The binder, a helical miniprotein of 92 residues, covered a largely helical surface of the bacterial TrpR-like protein YerC/YecD, where a cluster of arginines and a lysine lay beside an exposed tyrosine. All structures and all effects on binding described here were computed with a model, and none was measured.

Target sequence: MKKPSTKEVDDLYNAILTLNSLDECRRFFRDLLTEYEIKEFVERWKAAQMLADGIPYTQIEAETGLSTRTIARVGRWLKKGKGGYSMMLKRTTK

Starting binder sequence: MTVQEQLYEIADEILSKFEEANVDEESLEEIEKIVDDFFALVKNGNLTKEAVRDFKRKIMAYAKNDNKLFLKTLAAFEILAELYIELKKLNQ

Backbone model:
């Protein structure tokens, strides 16, 4: 299994940074991702919000349909990851 | 957060260490099943000391090199799992 290079990953990130509207986000991510992948991203983001609010795993499972393992992973990255969830939550939950 | 939720997180951390180590896909699928079976035991109230030992043995079969952080995570897992089991006994 070959990981993409840092340069290849950053190329994608730089493209994302050029998005300027909700419409552009909808179009680019719909072309890039499958419907299933978009659904998974939306549910993980909701789980991160709910975990940050202290909502128990059982309620998160019921509202998102995510597995316990996925919720545990989101929780772990929220607390001990790269700070990405915390940064974005801070920006979006005013 | 509950001891149960902490146990889920540390079990997922163990899986993540194998993902980061780029183990082959077949081995990773087997490790994922081991972790999922563990999650099911915890959710159903069926976690025993024997199951914790069995989980450790199965996981260690895939560990190829000693890793100080992995061994530390596994030790923390074991402590937390035994705490969870004892807490369940007190509530019965």
């Amino acid at each position: 299994m070959k990981k993409p290079s840092t340069k290849e990953v950053d190329d994608l990130y730089n493209a994302i940074l050029t998005l300027n509207s909700l419409d552009e986000c909808r179009r680019f991510f719909r072309d890039l991702l499958t419907e299933y992948e978009i659904k998974e991203f939306v549910e993980r983001w909701k789980a991160a919000q709910m975990l940050a609010d202290g909502i128990p795993y059982t309620q998160i499972e019921a509202e998102t349909g995510l597995s316990t393992r996925t919720i545990a992973r989101v929780g772990r990255w929220l607390k001990k990851g790269k700070g990405g969830y915390s940064m974005m939550l801070k920006r979006t939950t005013k | 957060m509950t001891v149960q939720e902490q146990l889920y997180e540390i079990a997922d951390e163990i899986l993540s260490k194998f993902e980061e180590a780029n183990v082959d896909e077949e081995s990773l699928e087997e490790i994922e099943k081991i972790v999922d079976d563990f999650f099911a035991l915890v959710k159903n109230g069926n976690l025993t000391k024997e199951a914790v030992r069995d989980f450790k043995r199965k996981i260690m079969a895939y560990a190829k090199n000693d890793n100080k952080l992995f061994l530390k995570t596994l030790a923390a897992f074991e402590i937390l799992a035994e705490l969870y089991i004892e807490l369940k006994k007190l509530n019965q």

In the starting complex, binder helix 1 ran past target Y57, T68, R69, A72, R73, R76 and K79, while helix 2 met target E61, T68, R69 and A72. Each mutant was made from the best design so far, called the template, and compared with it. All replacements were in the binder.

## Mutant 1: E9R, E13D, E25Q

In helix 1, binder E9 hydrogen-bonded to target Y57, lay against A72 and formed a salt bridge with K79, while binder E13 rested on target R76. E25, in helix 2, only grazed target M1. Replacing them together was predicted to be very harmful, and the starting design remained the template.

The mutant could not be placed on the target with confidence, so its contacts were unknown. Arginine at position 9 would bring a positive charge toward target K79 and R76, a plausible source of repulsion, although the other replacements may have contributed.

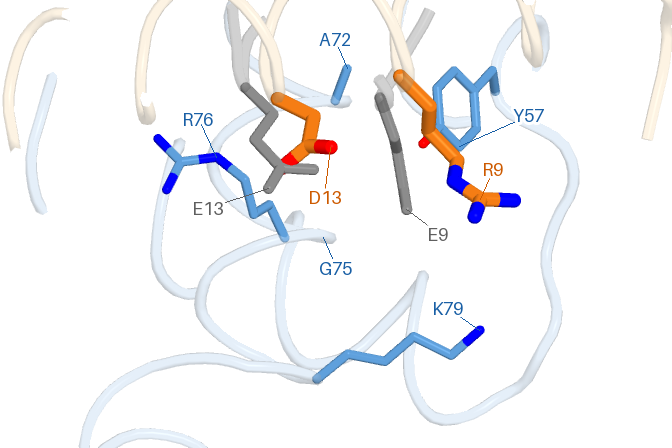
Binder replacements E9R and E13D near target Y57, A72, R76 and K79, with old side chains in gray, new ones in orange and target residues in blue. These views use one predicted model apiece and draw its polar contacts as dashes; some don't hold up in repeat predictions, and the text doesn't count them.

## Mutant 2: E9V, N22D

Valine replaced binder E9, the partner of target Y57, A72 and K79, and aspartate replaced N22, a loop residue that brushed target K3. The mutant underperformed severely in silico and was discarded.

Again no reliable binding mode emerged. Valine can form neither the hydrogen bond nor the salt bridge, which suggested that losing the carboxylate was costly even without a charge reversal. N22D was not tested separately.

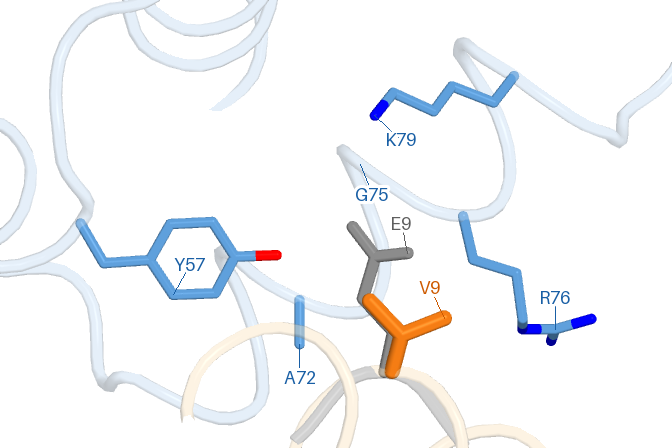
Binder replacement E9V with target Y57, A72, G75, R76 and K79.

## Mutant 3: M1Q, L87Y

Binder M1, at the N-terminus, made only marginal contact with target Y57 and K79, and L87, in helix 4, had no consistent contact. This pair outperformed the starting design in silico, and the mutant became the template.

Binder Q1 hydrogen-bonded to target K79, and binder E9 gained packing against target Y57 and R76. A glutamine amide can accept a hydrogen bond from lysine far better than methionine can, which offered a likely explanation. Y87 stayed off the interface, but an indirect contribution could not be excluded.

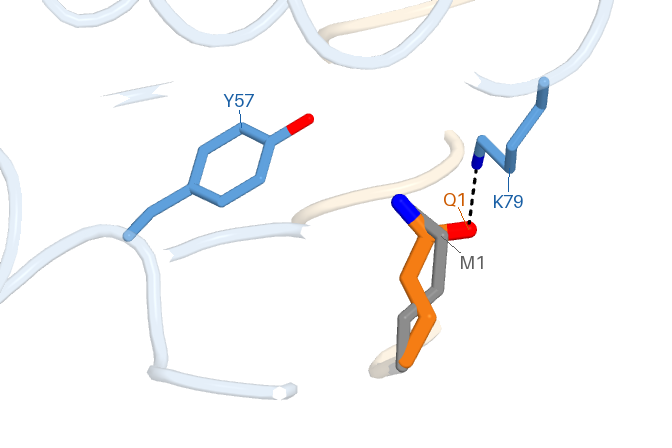
Binder replacement M1Q with target Y57 and K79.

## Mutant 4: E5D, N22H, K43Y

Binder E5, in helix 1, lay against target Y57 and hydrogen-bonded to its backbone. Binder K43, in helix 2, formed a salt bridge with target E61 and a hydrogen bond with T68, while the loop residue N22 had no lasting contact. The combination was predicted to be strongly harmful and was not kept.

The modelled complex was too uncertain to interpret. Aspartate may have been too short to reach the target backbone, and tyrosine could not supply the positive charge that paired with target E61. Either could have accounted for the loss.

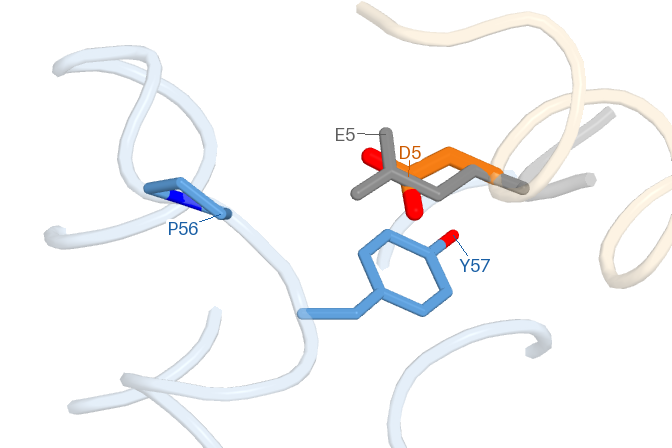
Binder replacement E5D with target P56 and Y57.

## Mutant 5: Y8N

The ring of binder Y8, in helix 1, sat against target Y57 and T68. With asparagine in its place, the design fell far short of the template in silico and was rejected.

This single replacement left no trustworthy pose. A small polar amide offers little of the broad nonpolar surface of an aromatic ring, so the packing at this position was probably central to the modelled interface.

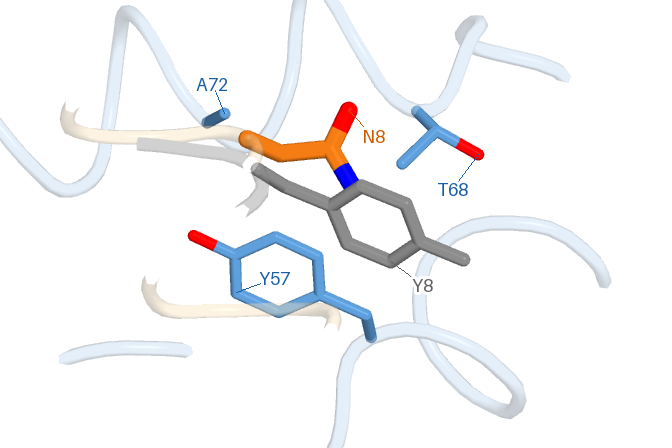
Binder replacement Y8N with target Y57, T68 and A72.

## Mutant 6: E19N, E25F, F39R

Binder E19, in helix 1, formed a salt bridge with target R73. In helix 2, binder F39 lay on target T68 and R69, and binder E25 scarcely touched target M1. The prediction was that these replacements were highly harmful, so the template was unchanged.

No dependable complex was obtained. E19N removed a negative charge facing one target arginine, and F39R added a positive charge beside another. Both would be expected to suit this basic surface poorly, but their effects could not be separated from each other or from E25F.

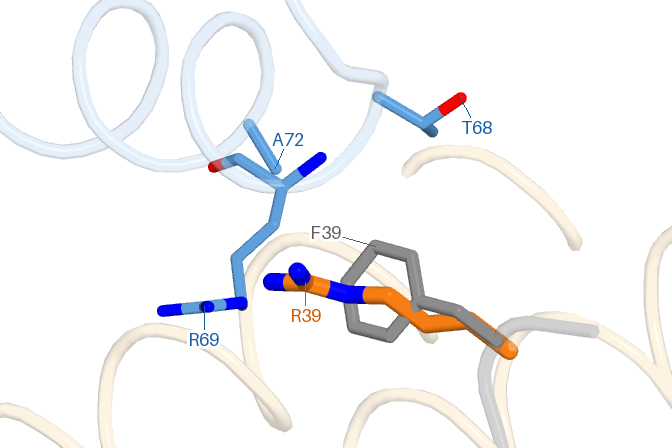
Binder replacement F39R, with the mutant laid onto the template's pose, beside target T68, R69 and A72.

## Mutant 7: E5M

Methionine replaced binder E5, which both packed against target Y57 and hydrogen-bonded to its backbone. The mutant underperformed by a wide margin in silico and was set aside.

Binder M5 still touched target Y57, but the backbone hydrogen bond was gone. Binder Q1 also lost its bond to target K79, and binder E9 its packing on target Y57 and R76. Methionine is similar to glutamate in length, so the polar end of the side chain was probably what held this end of helix 1 in place.

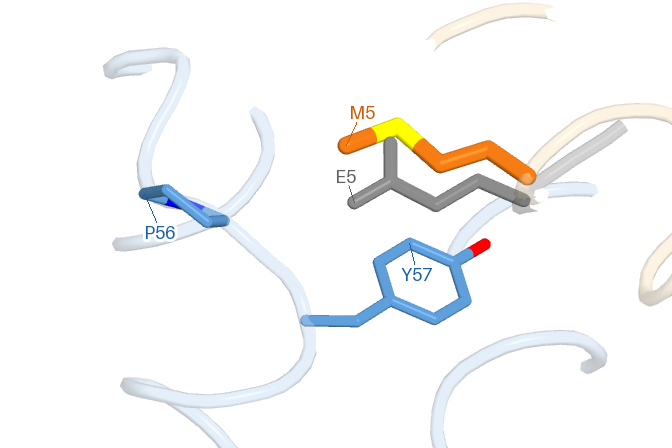
Binder replacement E5M with target P56 and Y57.

## Mutant 8: F39I

Binder F39, whose ring lay on target T68 and R69, was changed to isoleucine. The replacement was predicted to be helpful, and this mutant took over as the template.

I39 kept both partners. Binder D12 and D36 gained packing against target R69, and binder K43 against target T68, although binder E9 lost its packing on target Y57. The smaller, still hydrophobic side chain may have let its neighbours settle closer to the target.

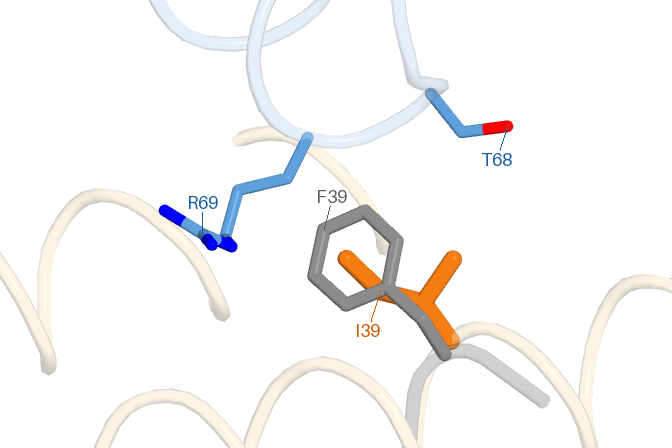
Binder replacement F39I with target T68 and R69.

## Mutant 9: Y8F, E13Y

Binder Y8 rested against target Y57 and T68, and binder E13 against target R76. Making them phenylalanine and tyrosine, respectively, gave a mutant that underperformed in silico and was not retained.

Both new rings kept the old partners, but binder S16, in helix 1, lost its hydrogen bonds to target R73 and R76. Tyrosine at position 13, one helical turn from S16, may have shifted these arginines, though this mutant alone could not assign the effect.

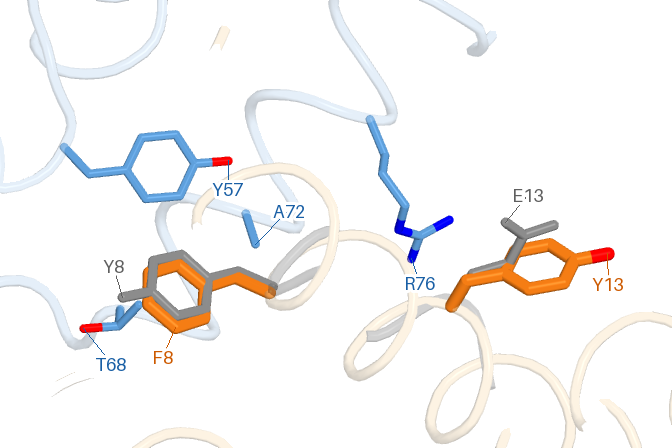
Binder replacements Y8F and E13Y with target Y57, T68, A72 and R76.

## Mutant 10: Y8V, D12Q

Valine replaced binder Y8, the ring against target Y57 and T68. Glutamine replaced binder D12, in helix 1, which packed on target R69 and R73 and formed salt bridges with R73 and R76. A large harmful effect was predicted, and the template stood.

The binder's position on the target was left unresolved. As with Y8N, removing the ring may have been enough, since valine is hydrophobic but much smaller. The lost charge at position 12 could not be assessed separately.

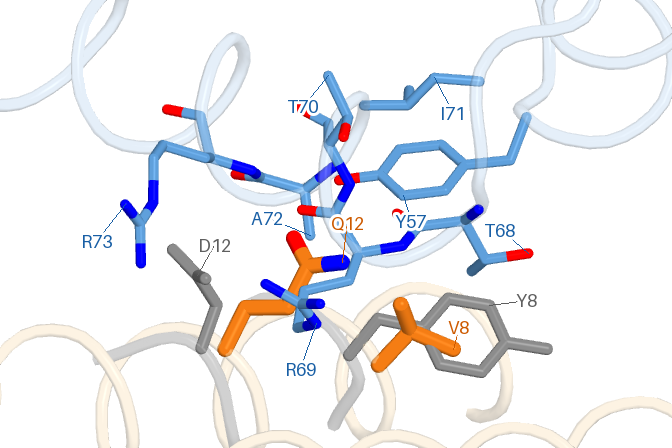
Binder replacements D12Q and Y8V, with the mutant laid onto the template's pose, near target Y57, T68, R69, A72 and R73.

## Mutant 11: E32I

Binder E32, in helix 2, leaned on target R69 without forming a salt bridge. Isoleucine here was predicted to be harmless, but it brought no advantage and was not adopted.

I32 only skimmed target R69. The glutamate contact therefore appeared to be peripheral, despite its complementary charge.

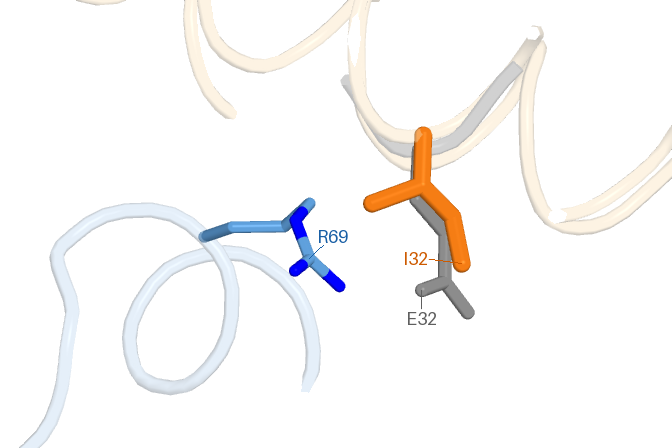
Binder replacement E32I with target R69.

## Mutant 12: D36V

One turn further along helix 2, binder D36 packed against target R69 and formed a salt bridge with it. The valine mutant underperformed the template in silico and was dropped.

V36 hardly reached target R69, which instead formed a salt bridge with binder D12. That substitute apparently did not make up for the loss. Unlike the acid at position 32, this one had paired directly with the arginine, which probably explained its greater importance.

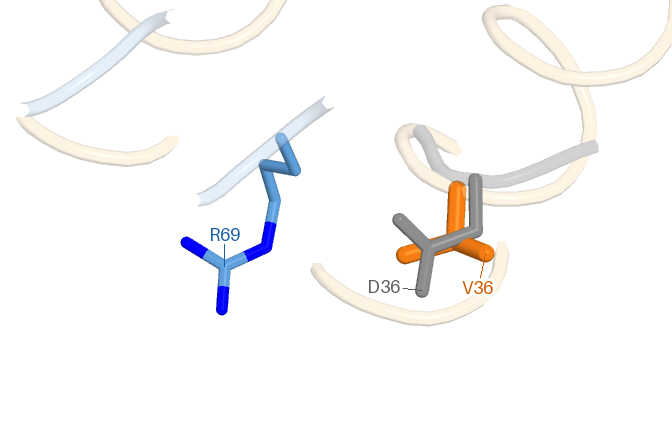
Binder replacement D36V with target R69.

## Mutant 13: E13W, E32P

Binder E13 lay against target R76, and binder E32 against target R69. Introducing tryptophan and proline at these positions was harmless according to the prediction, and the template was kept.

W13 packed on target R76, while P32 made only a glancing contact with target R69. Binder S16 lost its hydrogen bond to target R73 but kept the one to R76. Position 13 could thus accept a large ring, so bulk alone seemed an insufficient explanation for mutant 9.

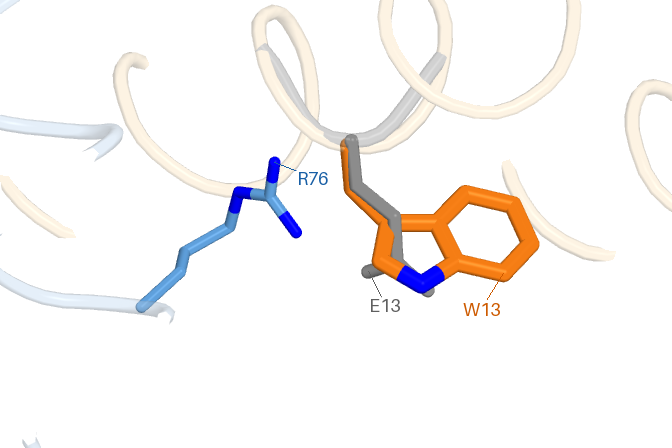
Binder replacement E13W with target R76.

## Mutant 14: E20D

Binder E20, in helix 1, had no persistent contact with the target. Shortened to aspartate, it gave a mutant that matched the template in silico and did not displace it.

D20 just brushed target K3. A charge-preserving replacement at the margin of the interface presumably had little to alter.

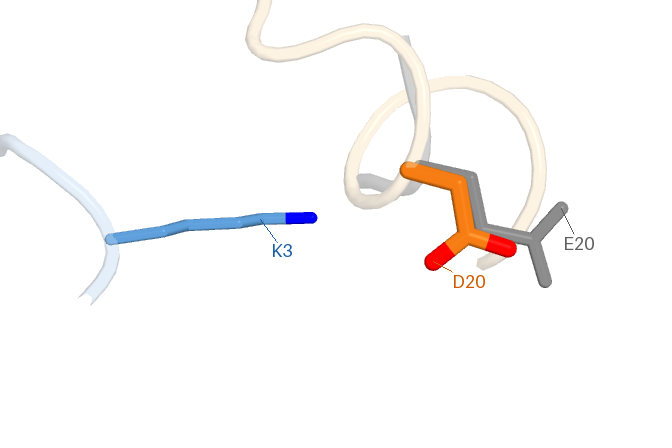
Binder replacement E20D with target K3.

## Mutant 15: Q4P, Y8F, T73V

Of these binder residues, only Y8 engaged the target steadily, at Y57 and T68. Q4 lay in helix 1 and T73 in helix 4. Together the replacements were predicted to be harmless, and none was carried forward.

F8 preserved the packing, and P4 and V73 stayed clear of the target. The ring at position 8 thus seemed to matter more than its hydroxyl, which made E13Y the likelier cause of the decline in mutant 9.

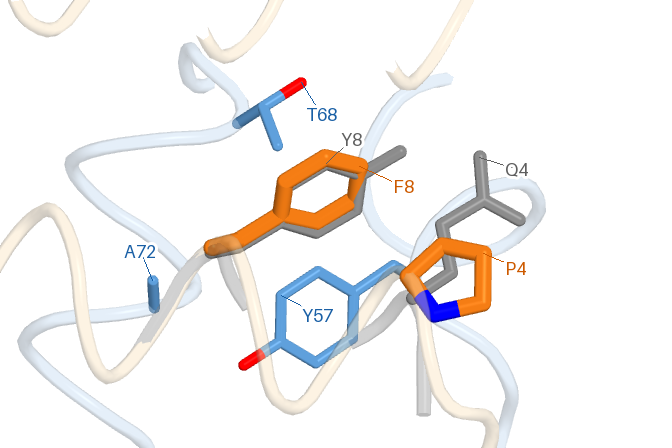
Binder replacements Y8F and Q4P with target Y57, T68 and A72.

## Mutant 16: E5Y, D36E

Tyrosine replaced binder E5, which contacted target Y57 and its backbone, and glutamate replaced binder D36, the salt-bridge partner of target R69. This pair was predicted to be harmful and was discarded.

Both new residues reproduced the old contacts, including the backbone hydrogen bond, and binder D12 gained a salt bridge with target R69. However, the hydrogen bonds from binder Q1 to target K79 and from binder E9 to target Y57 disappeared. The larger ring at position 5 may have disturbed these neighbours, although a cost from the longer acid at position 36 remained possible.

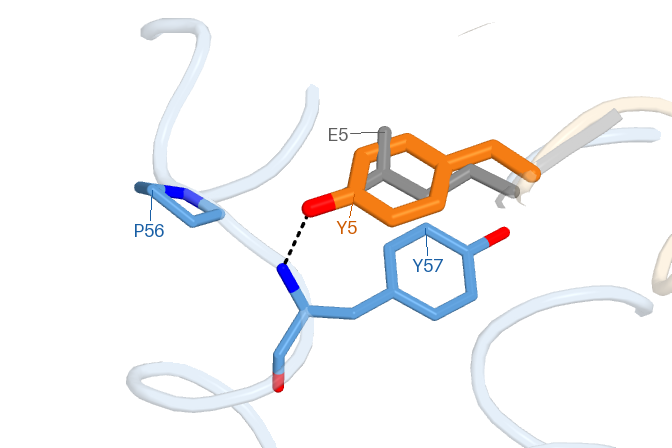
Binder replacement E5Y with target P56 and Y57.

## Mutant 17: Y8F, D12V, K58R

Binder Y8 packed on target Y57 and T68, while binder D12 touched target R69 and formed salt bridges with R73 and R76. Binder K58, in helix 3, lay away from the interface. The mutant performed on a par with the template in silico and was not taken further.

F8 kept its contacts, and R58 made no steady ones. V12 gave up the salt bridges but packed against target R69, A72 and R73. Binder E9 shifted its packing from target R76 to Y57 and G75, binder L15 lost contact with target R69, and binder S16 lost its bond to target R73. Nonpolar packing may have offset the lost charge pairing in this combination.

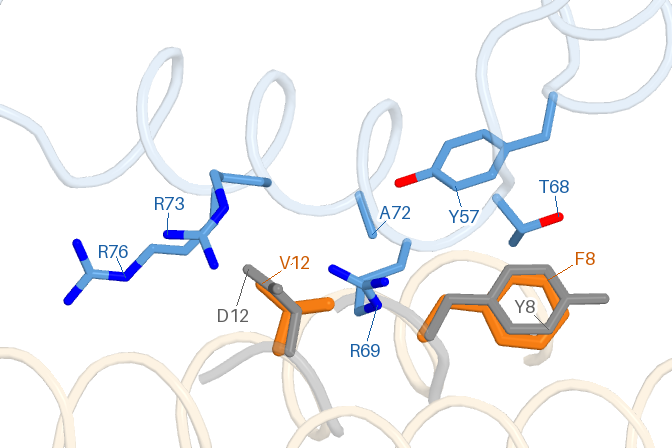
Binder replacements D12V and Y8F with target Y57, T68, R69, A72, R73 and R76.

## Mutant 18: E29Q, E32I, A81E

Binder E32 rested on target R69, whereas E29 in helix 2 and A81 in helix 4 had no regular target contact. In silico, the mutant outperformed the template and replaced it.

I32 again only grazed target R69, and Q29 and E81 stayed off the interface, so the contacts did not explain the gain. Because E32I alone had been neutral, the benefit presumably involved E29Q, A81E or the combination.

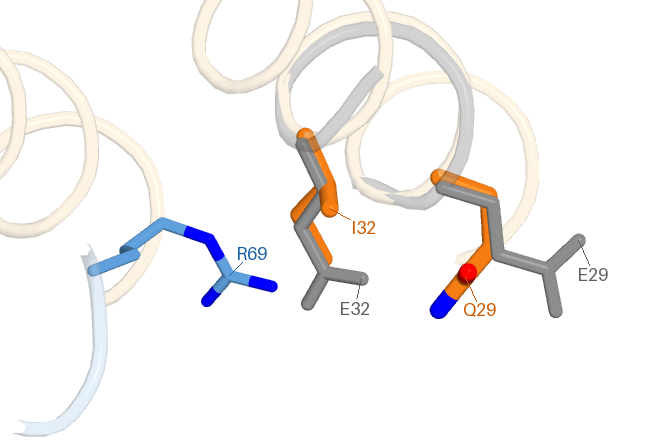
Binder replacements E32I and E29Q with target R69.

## Mutant 19: D12V, E13Y

Binder D12 packed on target R73 and formed salt bridges with R73 and R76, and the adjacent binder E13 lay against target R76. Replacing both was predicted to be harmful, and the template was retained.

V12 packed on target R69, A72 and R73, and Y13 on target R76. Binder E9 and L15 changed as in mutant 17, but binder S16 now lost its bond to target R76. That bond was absent from both E13Y mutants and survived in the neutral mutants 13 and 17, suggesting that it mattered more than the bond to R73.

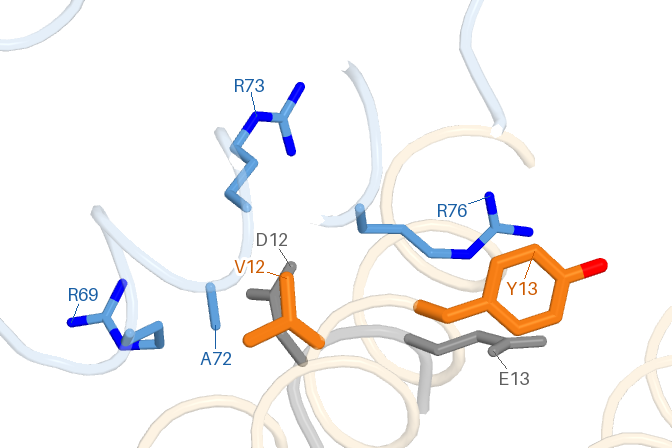
Binder replacements D12V and E13Y with target R69, A72, R73 and R76.

## The resulting design and the target's preferences

Mutant 18 was the best design overall, carrying M1Q, E29Q, E32I, F39I, A81E and L87Y. It far outperformed the starting design in silico, and its interface was predicted with confidence.

Final binder sequence: QTVQEQLYEIADEILSKFEEANVDEESLQEIIKIVDDFIALVKNGNLTKEAVRDFKRKIMAYAKNDNKLFLKTLAAFEILEELYIEYKKLNQ

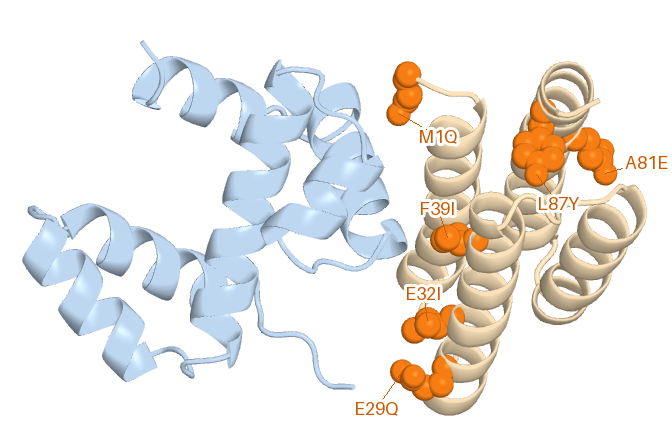
The final complex, with the target in pale blue, the binder in pale orange and side chains differing from the starting design as orange spheres.

Around target Y57, the predictions favored glutamate at binder position 5 to bond with the backbone, and an aromatic ring, tyrosine or phenylalanine, at position 8. They also favored glutamate at position 9, linking target Y57 and K79, and glutamine at position 1 beside K79, although these were judged only alongside other replacements.

Along the target's arginines, the predictions favored aspartate at binder position 36 to pair with R69, isoleucine over phenylalanine at position 39 against T68 and R69, and an intact hydrogen bond from binder S16 to target R76. Binder D12 and E19 paired with target R73, binder L15 packed on target R69, and binder K43 paired with target E61. None of these was tested alone, and position 12 tolerated valine in one combination. Binder positions 20 and 32 appeared permissive.

The predictions argued against a small side chain at binder position 8 and nonpolar replacements for the acids at positions 5 and 36. With less certainty, they also disfavored losing the acid at position 9, tyrosine at position 13, and positive charge at position 9 or 39, facing the target's lysine and arginines.